# Fitting a minibinder to a MoaD/ThiS family protein

An arginine on a helix marks this binding site, lending a long, positively charged arm to a surface built mostly from strands and loops. It belongs to the target, a MoaD/ThiS family protein from the TACK group of archaea. Every structure here was computed, and every verdict on binding came from a prediction about the interface, never from a measurement.

Target sequence: MDMKKDTLLQRGVVRVVISGPLRLILGKEIIIDYNDGITIHDIVNQLSKLYNEKTGRGHNKFSDLLNQLIIYINGNRWDKKTYLKIDRDTRIDIIHIINGG

Starting binder, 94 residues: SKEEKLKRARKKIIKELVKKIEKNLSGIPELISLIKDMDEDDKADFAIFALHQVKNPKVLKEVLKELKKEFKNPDIKQVLKNFMKDKLKELKAQ

Predicted structure:
Amino acid sequence: MDMKKDTLLQRGVVRVVISGPLRLILGKEIIIDYNDGITIHDIVNQLSKLYNEKTGRGHNKFSDLLNQLIIYINGNRWDKKTYLKIDRDTRIDIIHIINGG
Amino acid sequence: SKEEKLKRARKKIIKELVKKIEKNLSGIPELISLIKDMDEDDKADFAIFALHQVKNPKVLKEVLKELKKEFKNPDIKQVLKNFMKDKLKELKAQ
């Protein structure tokens, strides 16, 4: 009863799965707490903060890296411009492509 | 690190396998055998890398067809499909 009611009121998560060299910095999976109104830009900002924390010493900003990324929201490519609200329990795949490699 | 070296070595093997597959599709089972026992997210990482290496559109479609069989998660299958579509678009625009 209480546990089931609390589960129905749980906010859920957003799952970010990373492929390519970015895995070495951020790992293969990042779990982000869902909140009502969260957007893809909020998620990118959280990833940027994590990236800066892990790289530390004035390394490239995550925004500069963004041009090398392909981002899928529940399998659908994001254009990197449109503000999109992210639903509860969304999967985001980030694919880091380096040409030639 | 040893893990990083192993991943680089496996990706070198995949590059060579794709060159063989471009000439003869019978090489696809060897590519599948390299990744089949990994968890799905690691498999997706290597599958995307393999698809990225393919230059022939007909071969790309065949490699995707076989790679998709290794995944249960429909979101991963959709990512692979859309990545191939993006790649095909790039290859045709040359």

That arginine, the target's R23, lay among D41, D42 and D45 from the binder's helix 3. Further along that helix, I48 and H52 rested on the target's I95 and I97. Helix 5 ran across the target's Y72 and the loop from N74 to R77, while helix 1 reached the target's L24. In each round a script mutated the incumbent, the leading design at that point, and the variant was compared with it.

## Round 1: A44->M

The predicted effect of A44->M was positive and large. The alanine, on helix 3, had only grazed the target's S19, whereas methionine reached across to lie against the target's D93. A long, flexible side chain probably filled space that a methyl group left empty. Elsewhere, the binder's V79 gained contact with target G75, and its D86 lost a hydrogen bond to target Y72. This variant became the incumbent.

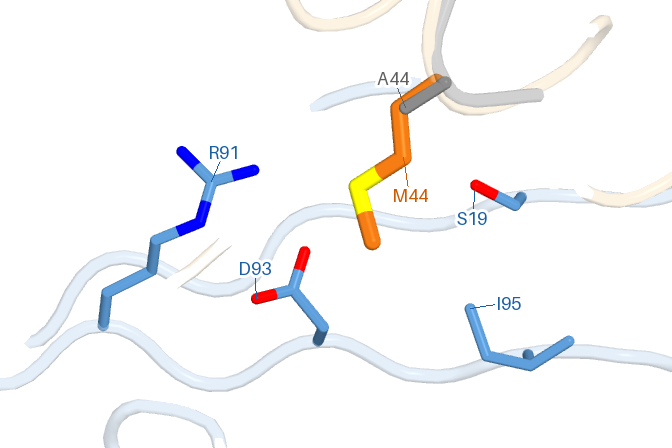
A44->M near target S19, R91, D93 and I95, with the old side chain in gray, the new one in orange and target residues in blue. Only one of the repeated predictions is pictured each time, with dashes for its possible hydrogen bonds; the text goes by what most predictions agree on, which may be fewer bonds.

## Round 2: K5->L + K7->I + Q78->K

Together, K5->L + K7->I + Q78->K had a positive predicted effect. Position 5 on helix 1 made no lasting contact as either residue. Nearby, K7 had held a positive charge close to the target's R23, and isoleucine removed it while brushing target L24. On helix 5, K78 kept the glutamine's contact with target G75 and added a hydrogen bond to target N76. Either charge relief or the new bond could have helped, but this round could not apportion credit. All three mutations were carried forward.

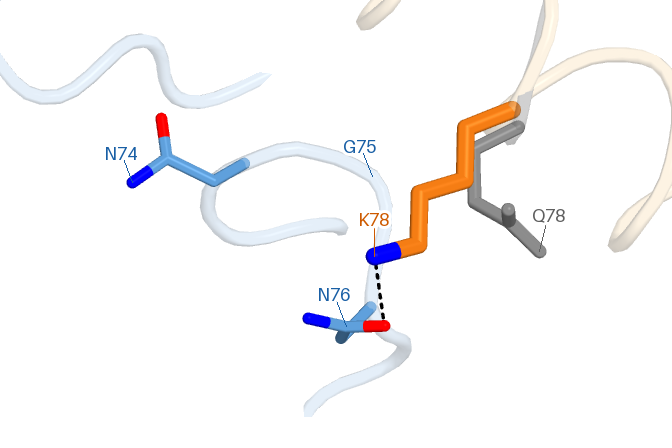
Q78->K beside the target's N74, G75 and N76.

## Round 3: R8->P + D42->E + F83->W

For R8->P + D42->E + F83->W, the predicted effect was strongly negative. No reliable binding arrangement emerged, leaving only the old contacts to reason from. The binder's R8 had skimmed target L24, D42 had paired with target R23 and K28, and F83 had lain on target I70 and I97. Proline may have disrupted helix 1, the longer glutamate may have misplaced its charge, or tryptophan may have been too bulky. The incumbent stayed.

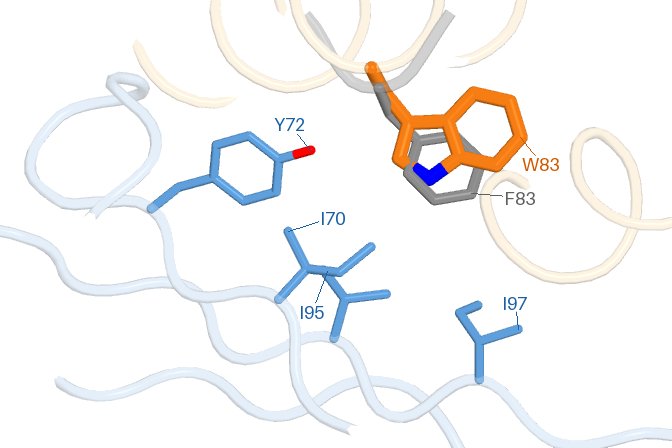
F83->W laid onto the earlier design's pose, with target I70, Y72, I95 and I97.

## Round 4: D75->K

D75->K gave a positive predicted effect. In the incumbent, this helix 5 aspartate had simply rested against the target's N74. Lysine kept that contact, hydrogen-bonded to N74 and to the backbone of target D89, and lay along target R91. The gain could have come from these additions or from removing an acid near a surface that includes the target's D89 and D93. K75 joined the incumbent.

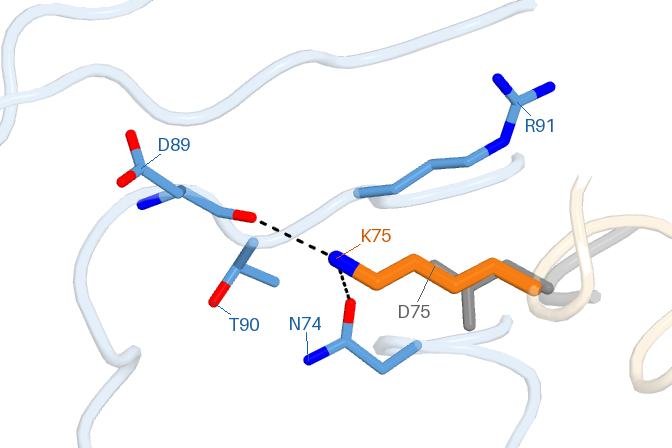
D75->K among the target's N74, D89, T90 and R91.

## Round 5: V79->N

With V79->N, the predicted effect was negative by a wide margin. The valine on helix 5 had sat against the target's Y72 and D93, and with asparagine the complex could not be modelled with confidence. Asparagine branches one carbon further out than valine, and its amide needs well-placed hydrogen-bond partners, so it may have fitted this spot poorly. Valine was retained.

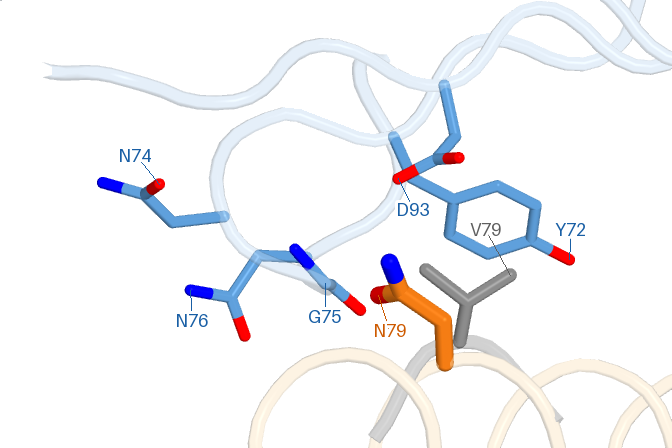
V79->N superimposed on the earlier design's pose, near target Y72, N74, G75, N76 and D93.

## Round 6: K75->S

K75->S was neutral in its predicted effect. Serine gave up the lysine's hydrogen bonds and its contact with target R91, but still touched target N74 and bonded to the backbone of target G75. Since a small, uncharged residue did about as well, the benefit in round 4 may have owed more to losing aspartate than to gaining a positive charge. The incumbent kept K75.

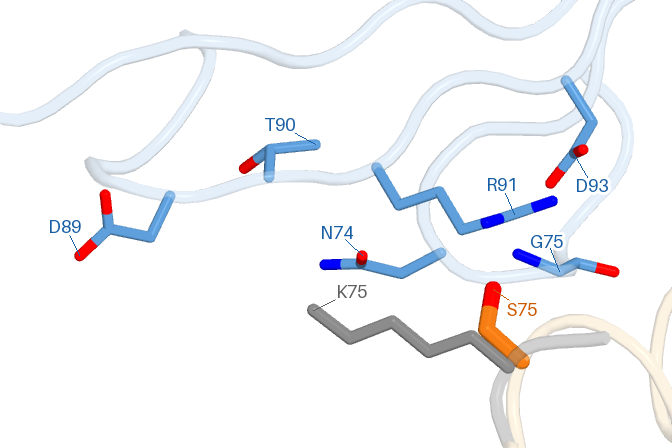
K75->S with the target's N74, G75, D89, R91 and D93.

## Round 7: H52->N

The predicted effect of H52->N was negligible. Both histidine and asparagine leaned on the target's I97 from helix 3, so the contact apparently did not depend on the imidazole ring. H52 remained in place.

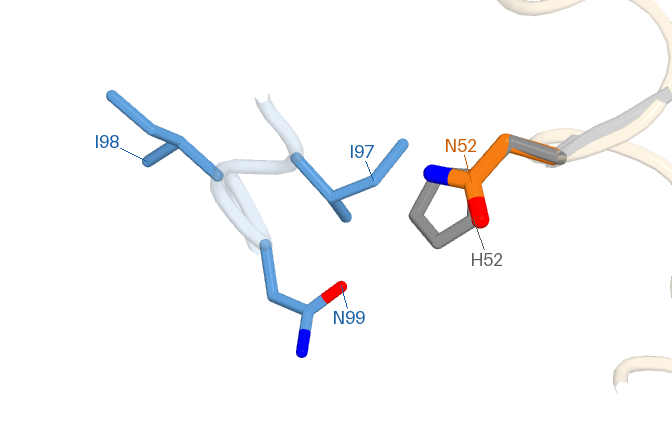
H52->N next to target I97, I98 and N99.

## Round 8: D39->Y + K75->Y + K78->T

A large negative predicted effect followed D39->Y + K75->Y + K78->T. In the loop before helix 3, D39 had formed a salt bridge with the target's K28, and tyrosine found no regular partner. The binder's Y75 still lay against target N74 and R91 but lacked the lysine's hydrogen bonds. Its T78 touched target G75 without bonding to N76. Polar interactions thus vanished at every mutated position, which plausibly explained the drop without singling out a cause. None of the three was kept.

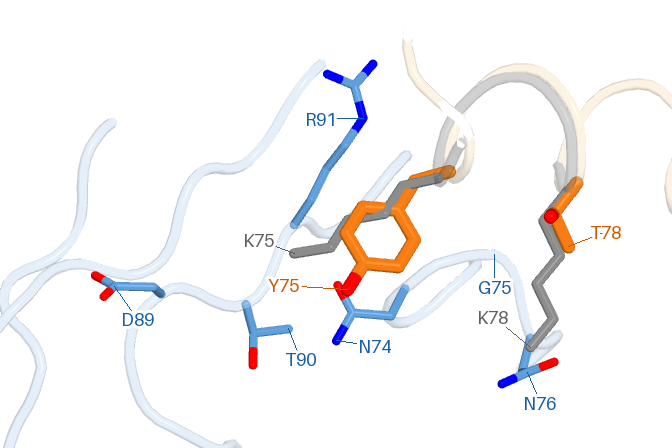
K75->Y + K78->T against the target's N74, G75, N76, D89 and R91.

## Round 9: V79->L + N82->L + F83->A

The combination V79->L + N82->L + F83->A had a sharply negative predicted effect, and its placement on the target was uncertain. All three positions lay on helix 5. Leucine may have crowded the spot valine had occupied by target Y72 and D93. The side chain of L82 could not replace the asparagine's hydrogen bond to the backbone of target G75, and A83 lacked the ring that had covered target I70 and I97. Any of these could have mattered, and the variant was dropped.

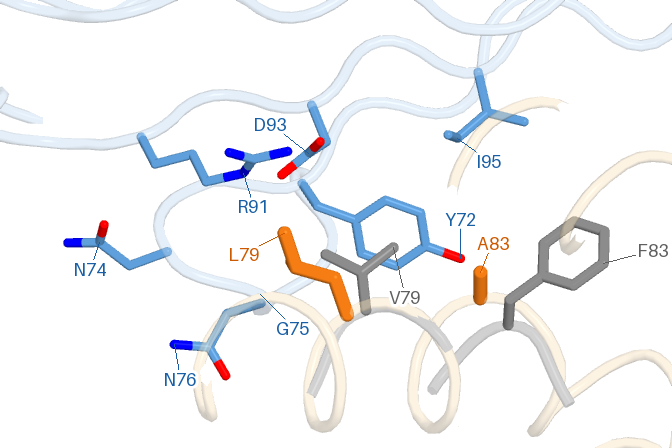
V79->L + F83->A overlaid on the earlier design's pose, with target Y72, N74, G75, D93 and I95.

## Round 10: I48->V

Trimming a carbon with I48->V had no appreciable predicted effect. Valine preserved the hydrophobic contact between helix 3 and the target's I95. The binder's F83 also came against I95, and its D42 nestled against target K28, perhaps making up for the smaller side chain. The incumbent retained I48.

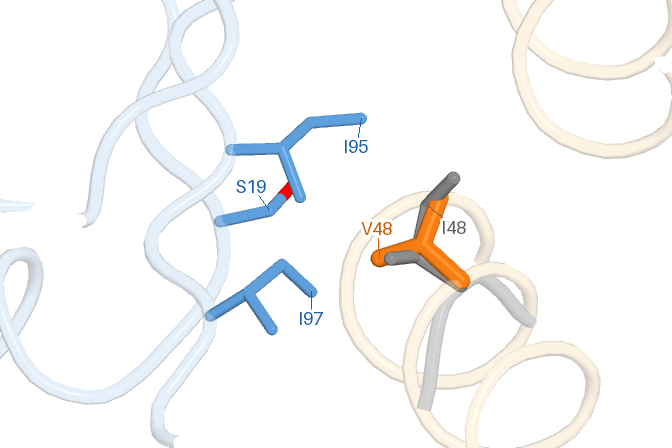
I48->V facing target S19, I95 and I97.

## Round 11: E4->Y

E4->Y came out neutral in predicted effect. Tyrosine lay against the target's L24, as the glutamate on helix 1 had done, while the binder's D45 lost its salt bridge to target R23. An aromatic ring might seem the better partner for leucine, but it brought no net advantage and was not adopted.

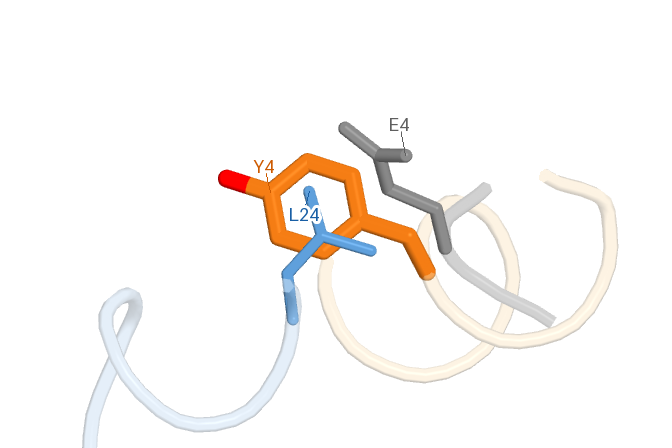
E4->Y beside the target's L24.

## Round 12: V79->S

For V79->S, the predicted effect was close to nil. Serine stayed against the target's Y72 and used its hydroxyl to hydrogen-bond to target D93. The binder's N82 and F83 also settled against Y72, with F83 adding a backbone hydrogen bond. Polarity alone therefore seemed an unlikely explanation for the asparagine result in round 5, and size or shape a likelier one. The incumbent kept its valine.

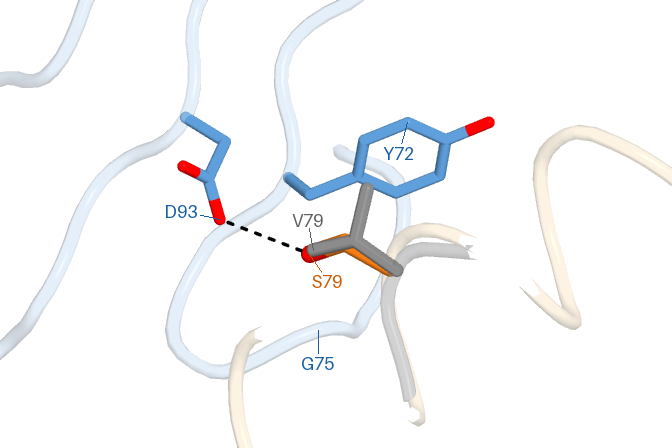
V79->S near target Y72, G75 and D93.

## Round 13: I7->K

Restoring the original residue with I7->K had a neutral predicted effect. The faint contact with target L24 disappeared, and a positive charge again sat near target R23 at no evident cost. This suggested that the gain in round 2 lay with K78, L5 or both. Only K78 touched the target, but the two were never separated. I7 stayed.

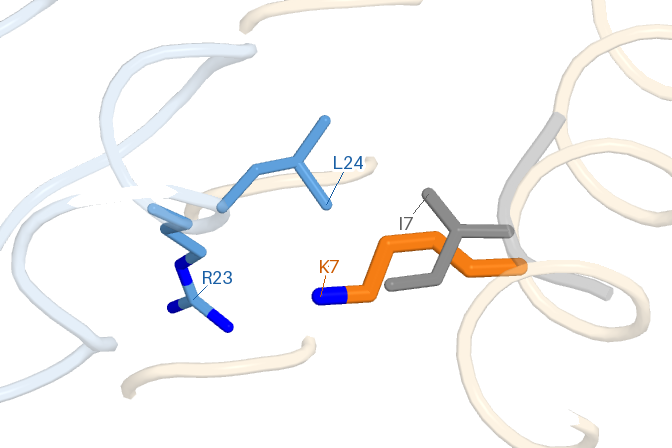
I7->K near the target's R23 and L24.

## Round 14: D41->E

The predicted effect of D41->E was essentially flat. The aspartate on helix 3 had formed salt bridges with target R15 and R91 and a backbone hydrogen bond with target R23. Glutamate lost these, kept the contact with target V17, touched target K28 and remained near the similarly charged target E29. Meanwhile, the binder's E40 took over pairing with R91, and its F83 met target I95. A neighbouring acid may thus have covered for the loss. D41 was retained.

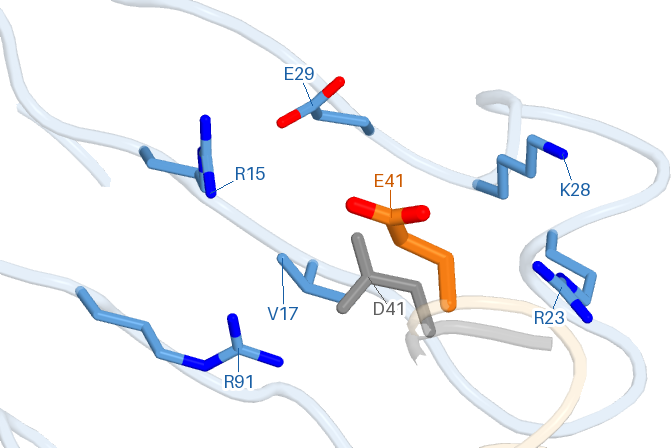
D41->E amid target R15, V17, R23, K28, E29 and R91.

## Round 15: E4->D + M44->Q + D45->S

Taken together, E4->D + M44->Q + D45->S had a negative predicted effect. The binder's D4 still met target L24. In the incumbent, M44 lightly touched target S19, D93 and I95, and glutamine instead hydrogen-bonded to target R91 and D93. S45 kept only the contact with S19, giving up the aspartate's packing and salt bridge with target R23 and its bond to the backbone of target G20. The new bonds apparently did not repay the loss of methionine, aspartate or both, and the incumbent stood.

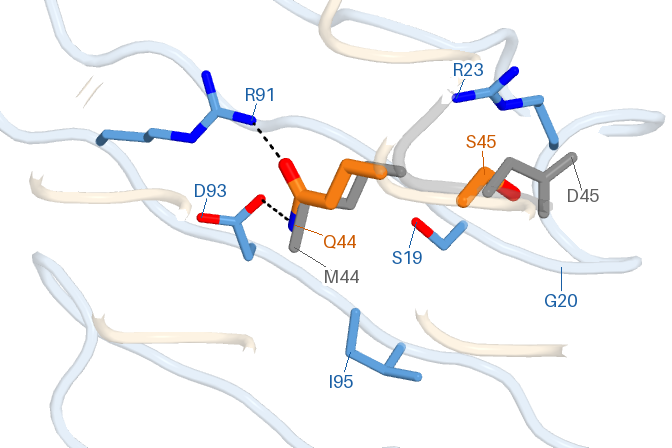
M44->Q + D45->S with the target's S19, G20, R23, R91, D93 and I95.

## Round 16: M44->W + D45->F + K78->A

M44->W + D45->F + K78->A produced a heavily negative predicted effect. The binder's W44 pressed against target D93 and hydrogen-bonded to it. F45 covered target S19, G20 and R23 but could not supply the aspartate's polar bonds, and A78 touched target G75 while losing the bond to N76. Elsewhere, the binder's D41 parted from target V17 and R91, and its H52 from target I97. Adjacent bulky rings may have pushed helix 3 out of position, though no mutation was isolated. The variant was set aside.

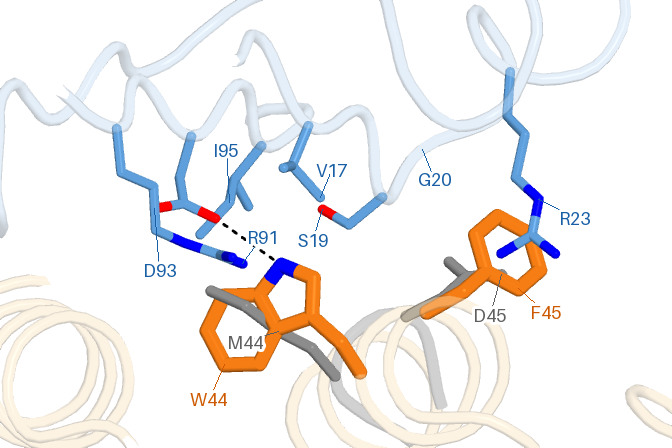
M44->W + D45->F against target S19, G20, R23, R91, D93 and I95.

## Round 17: M44->A

On its own, the reversion M44->A had a large negative predicted effect. Alanine made no persistent contact where methionine had brushed the target's S19, D93 and I95. The binder's N82, F83 and D86 all gained interactions with target Y72, yet these did not compensate. The result mirrored round 1 and supported a space-filling role for methionine, although its light contacts hardly explained the size of the effect. M44 stayed.

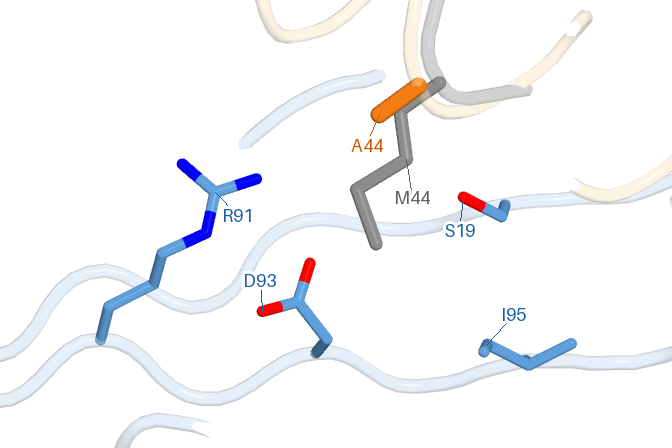
M44->A opposite the target's S19, R91, D93 and I95.

## Round 18: M44->W + F83->V + D86->P

The predicted effect of M44->W + F83->V + D86->P was severely negative, with no trustworthy model of the complex. Tryptophan put a rigid ring in place of the flexible methionine on helix 3. Valine shortened the side chain that had reached target I70 and I97. Proline removed the charge that had paired with target R77 and may also have kinked helix 5. Their shares of the loss could not be separated, and the incumbent was unchanged.

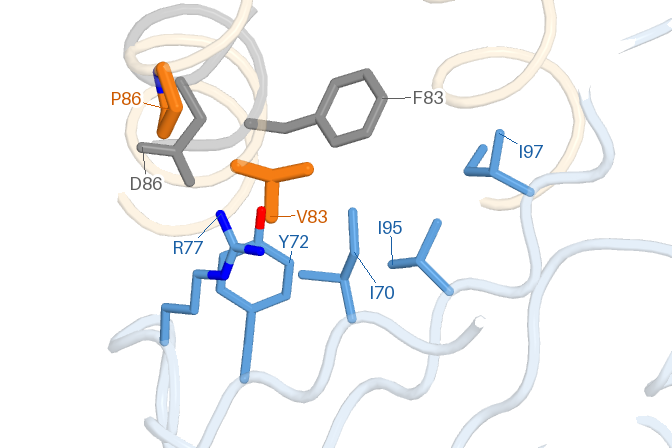
F83->V + D86->P placed on the earlier design's pose, with target I70, Y72, R77, I95 and I97.

## Round 19: V79->D

V79->D was strongly negative in predicted effect, and the binder could not be placed reliably. Valine had sat against the target's Y72 and D93, so aspartate would have brought one carboxylate up to another. Repulsion could not account for the similar result with uncharged asparagine, however. Both branch further out than valine, while the tolerated serine is small, which pointed to restricted space as a shared cause. V79 was kept.

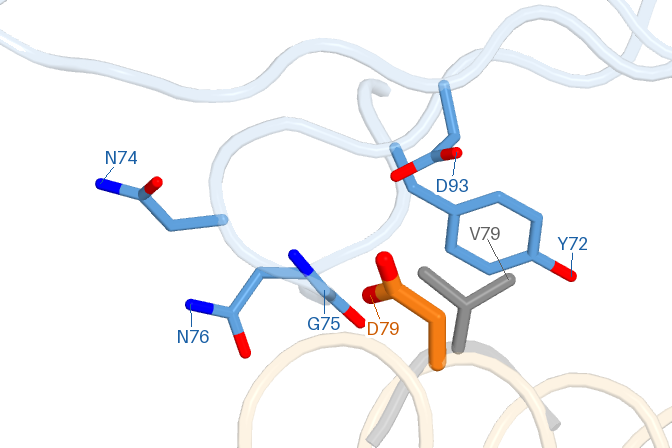
V79->D mapped onto the earlier design's pose, near target Y72, N74, G75, N76 and D93.

## What this target wants

The best design overall was the incumbent from round 4, carrying K5->L + K7->I + A44->M + D75->K + Q78->K. Its interface was modelled with confidence, and its predicted binding was far better than that of the starting design.

Final binder: SKEELLIRARKKIIKELVKKIEKNLSGIPELISLIKDMDEDDKMDFAIFALHQVKNPKVLKEVLKELKKEFKNPKIKKVLKNFMKDKLKELKAQ

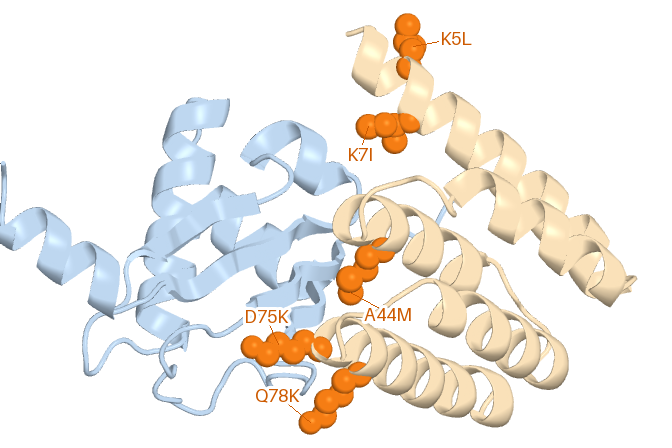
The final complex, with the target in pale blue, the binder in pale orange and side chains that differ from the start as orange spheres.

The predictions spoke most clearly about three binder positions. At 44 they favored methionine, reaching toward target S19, D93 and I95, over alanine. At 79 they favored a compact residue, valine or serine, against target Y72 and D93. At 75 they favored lysine beside target N74, with serine about as good and aspartate worse.

The favored design also set binder acids against the target's basic residues: D39 with K28, D41 with R15 and R91, D42 with R23 and K28, D45 with R23, and D86 with R77. Its F83 covered target I70 and I97, while K78 and N82 hydrogen-bonded to the target's loop at N76 and G75. Apart from D41, these residues were changed only in combinations, so their individual importance remained an inference. Binder positions 4, 7, 41, 48 and 52 each accepted a substitution with little predicted change.

The predictions argued most directly against alanine at 44 and against asparagine or aspartate at 79. More tentatively, they discouraged prolines in the helices, bulky rings at 44 and 45, and resizing F83. They favored filling the space by target D93 without crowding it, while keeping acidic partners around the target's R23.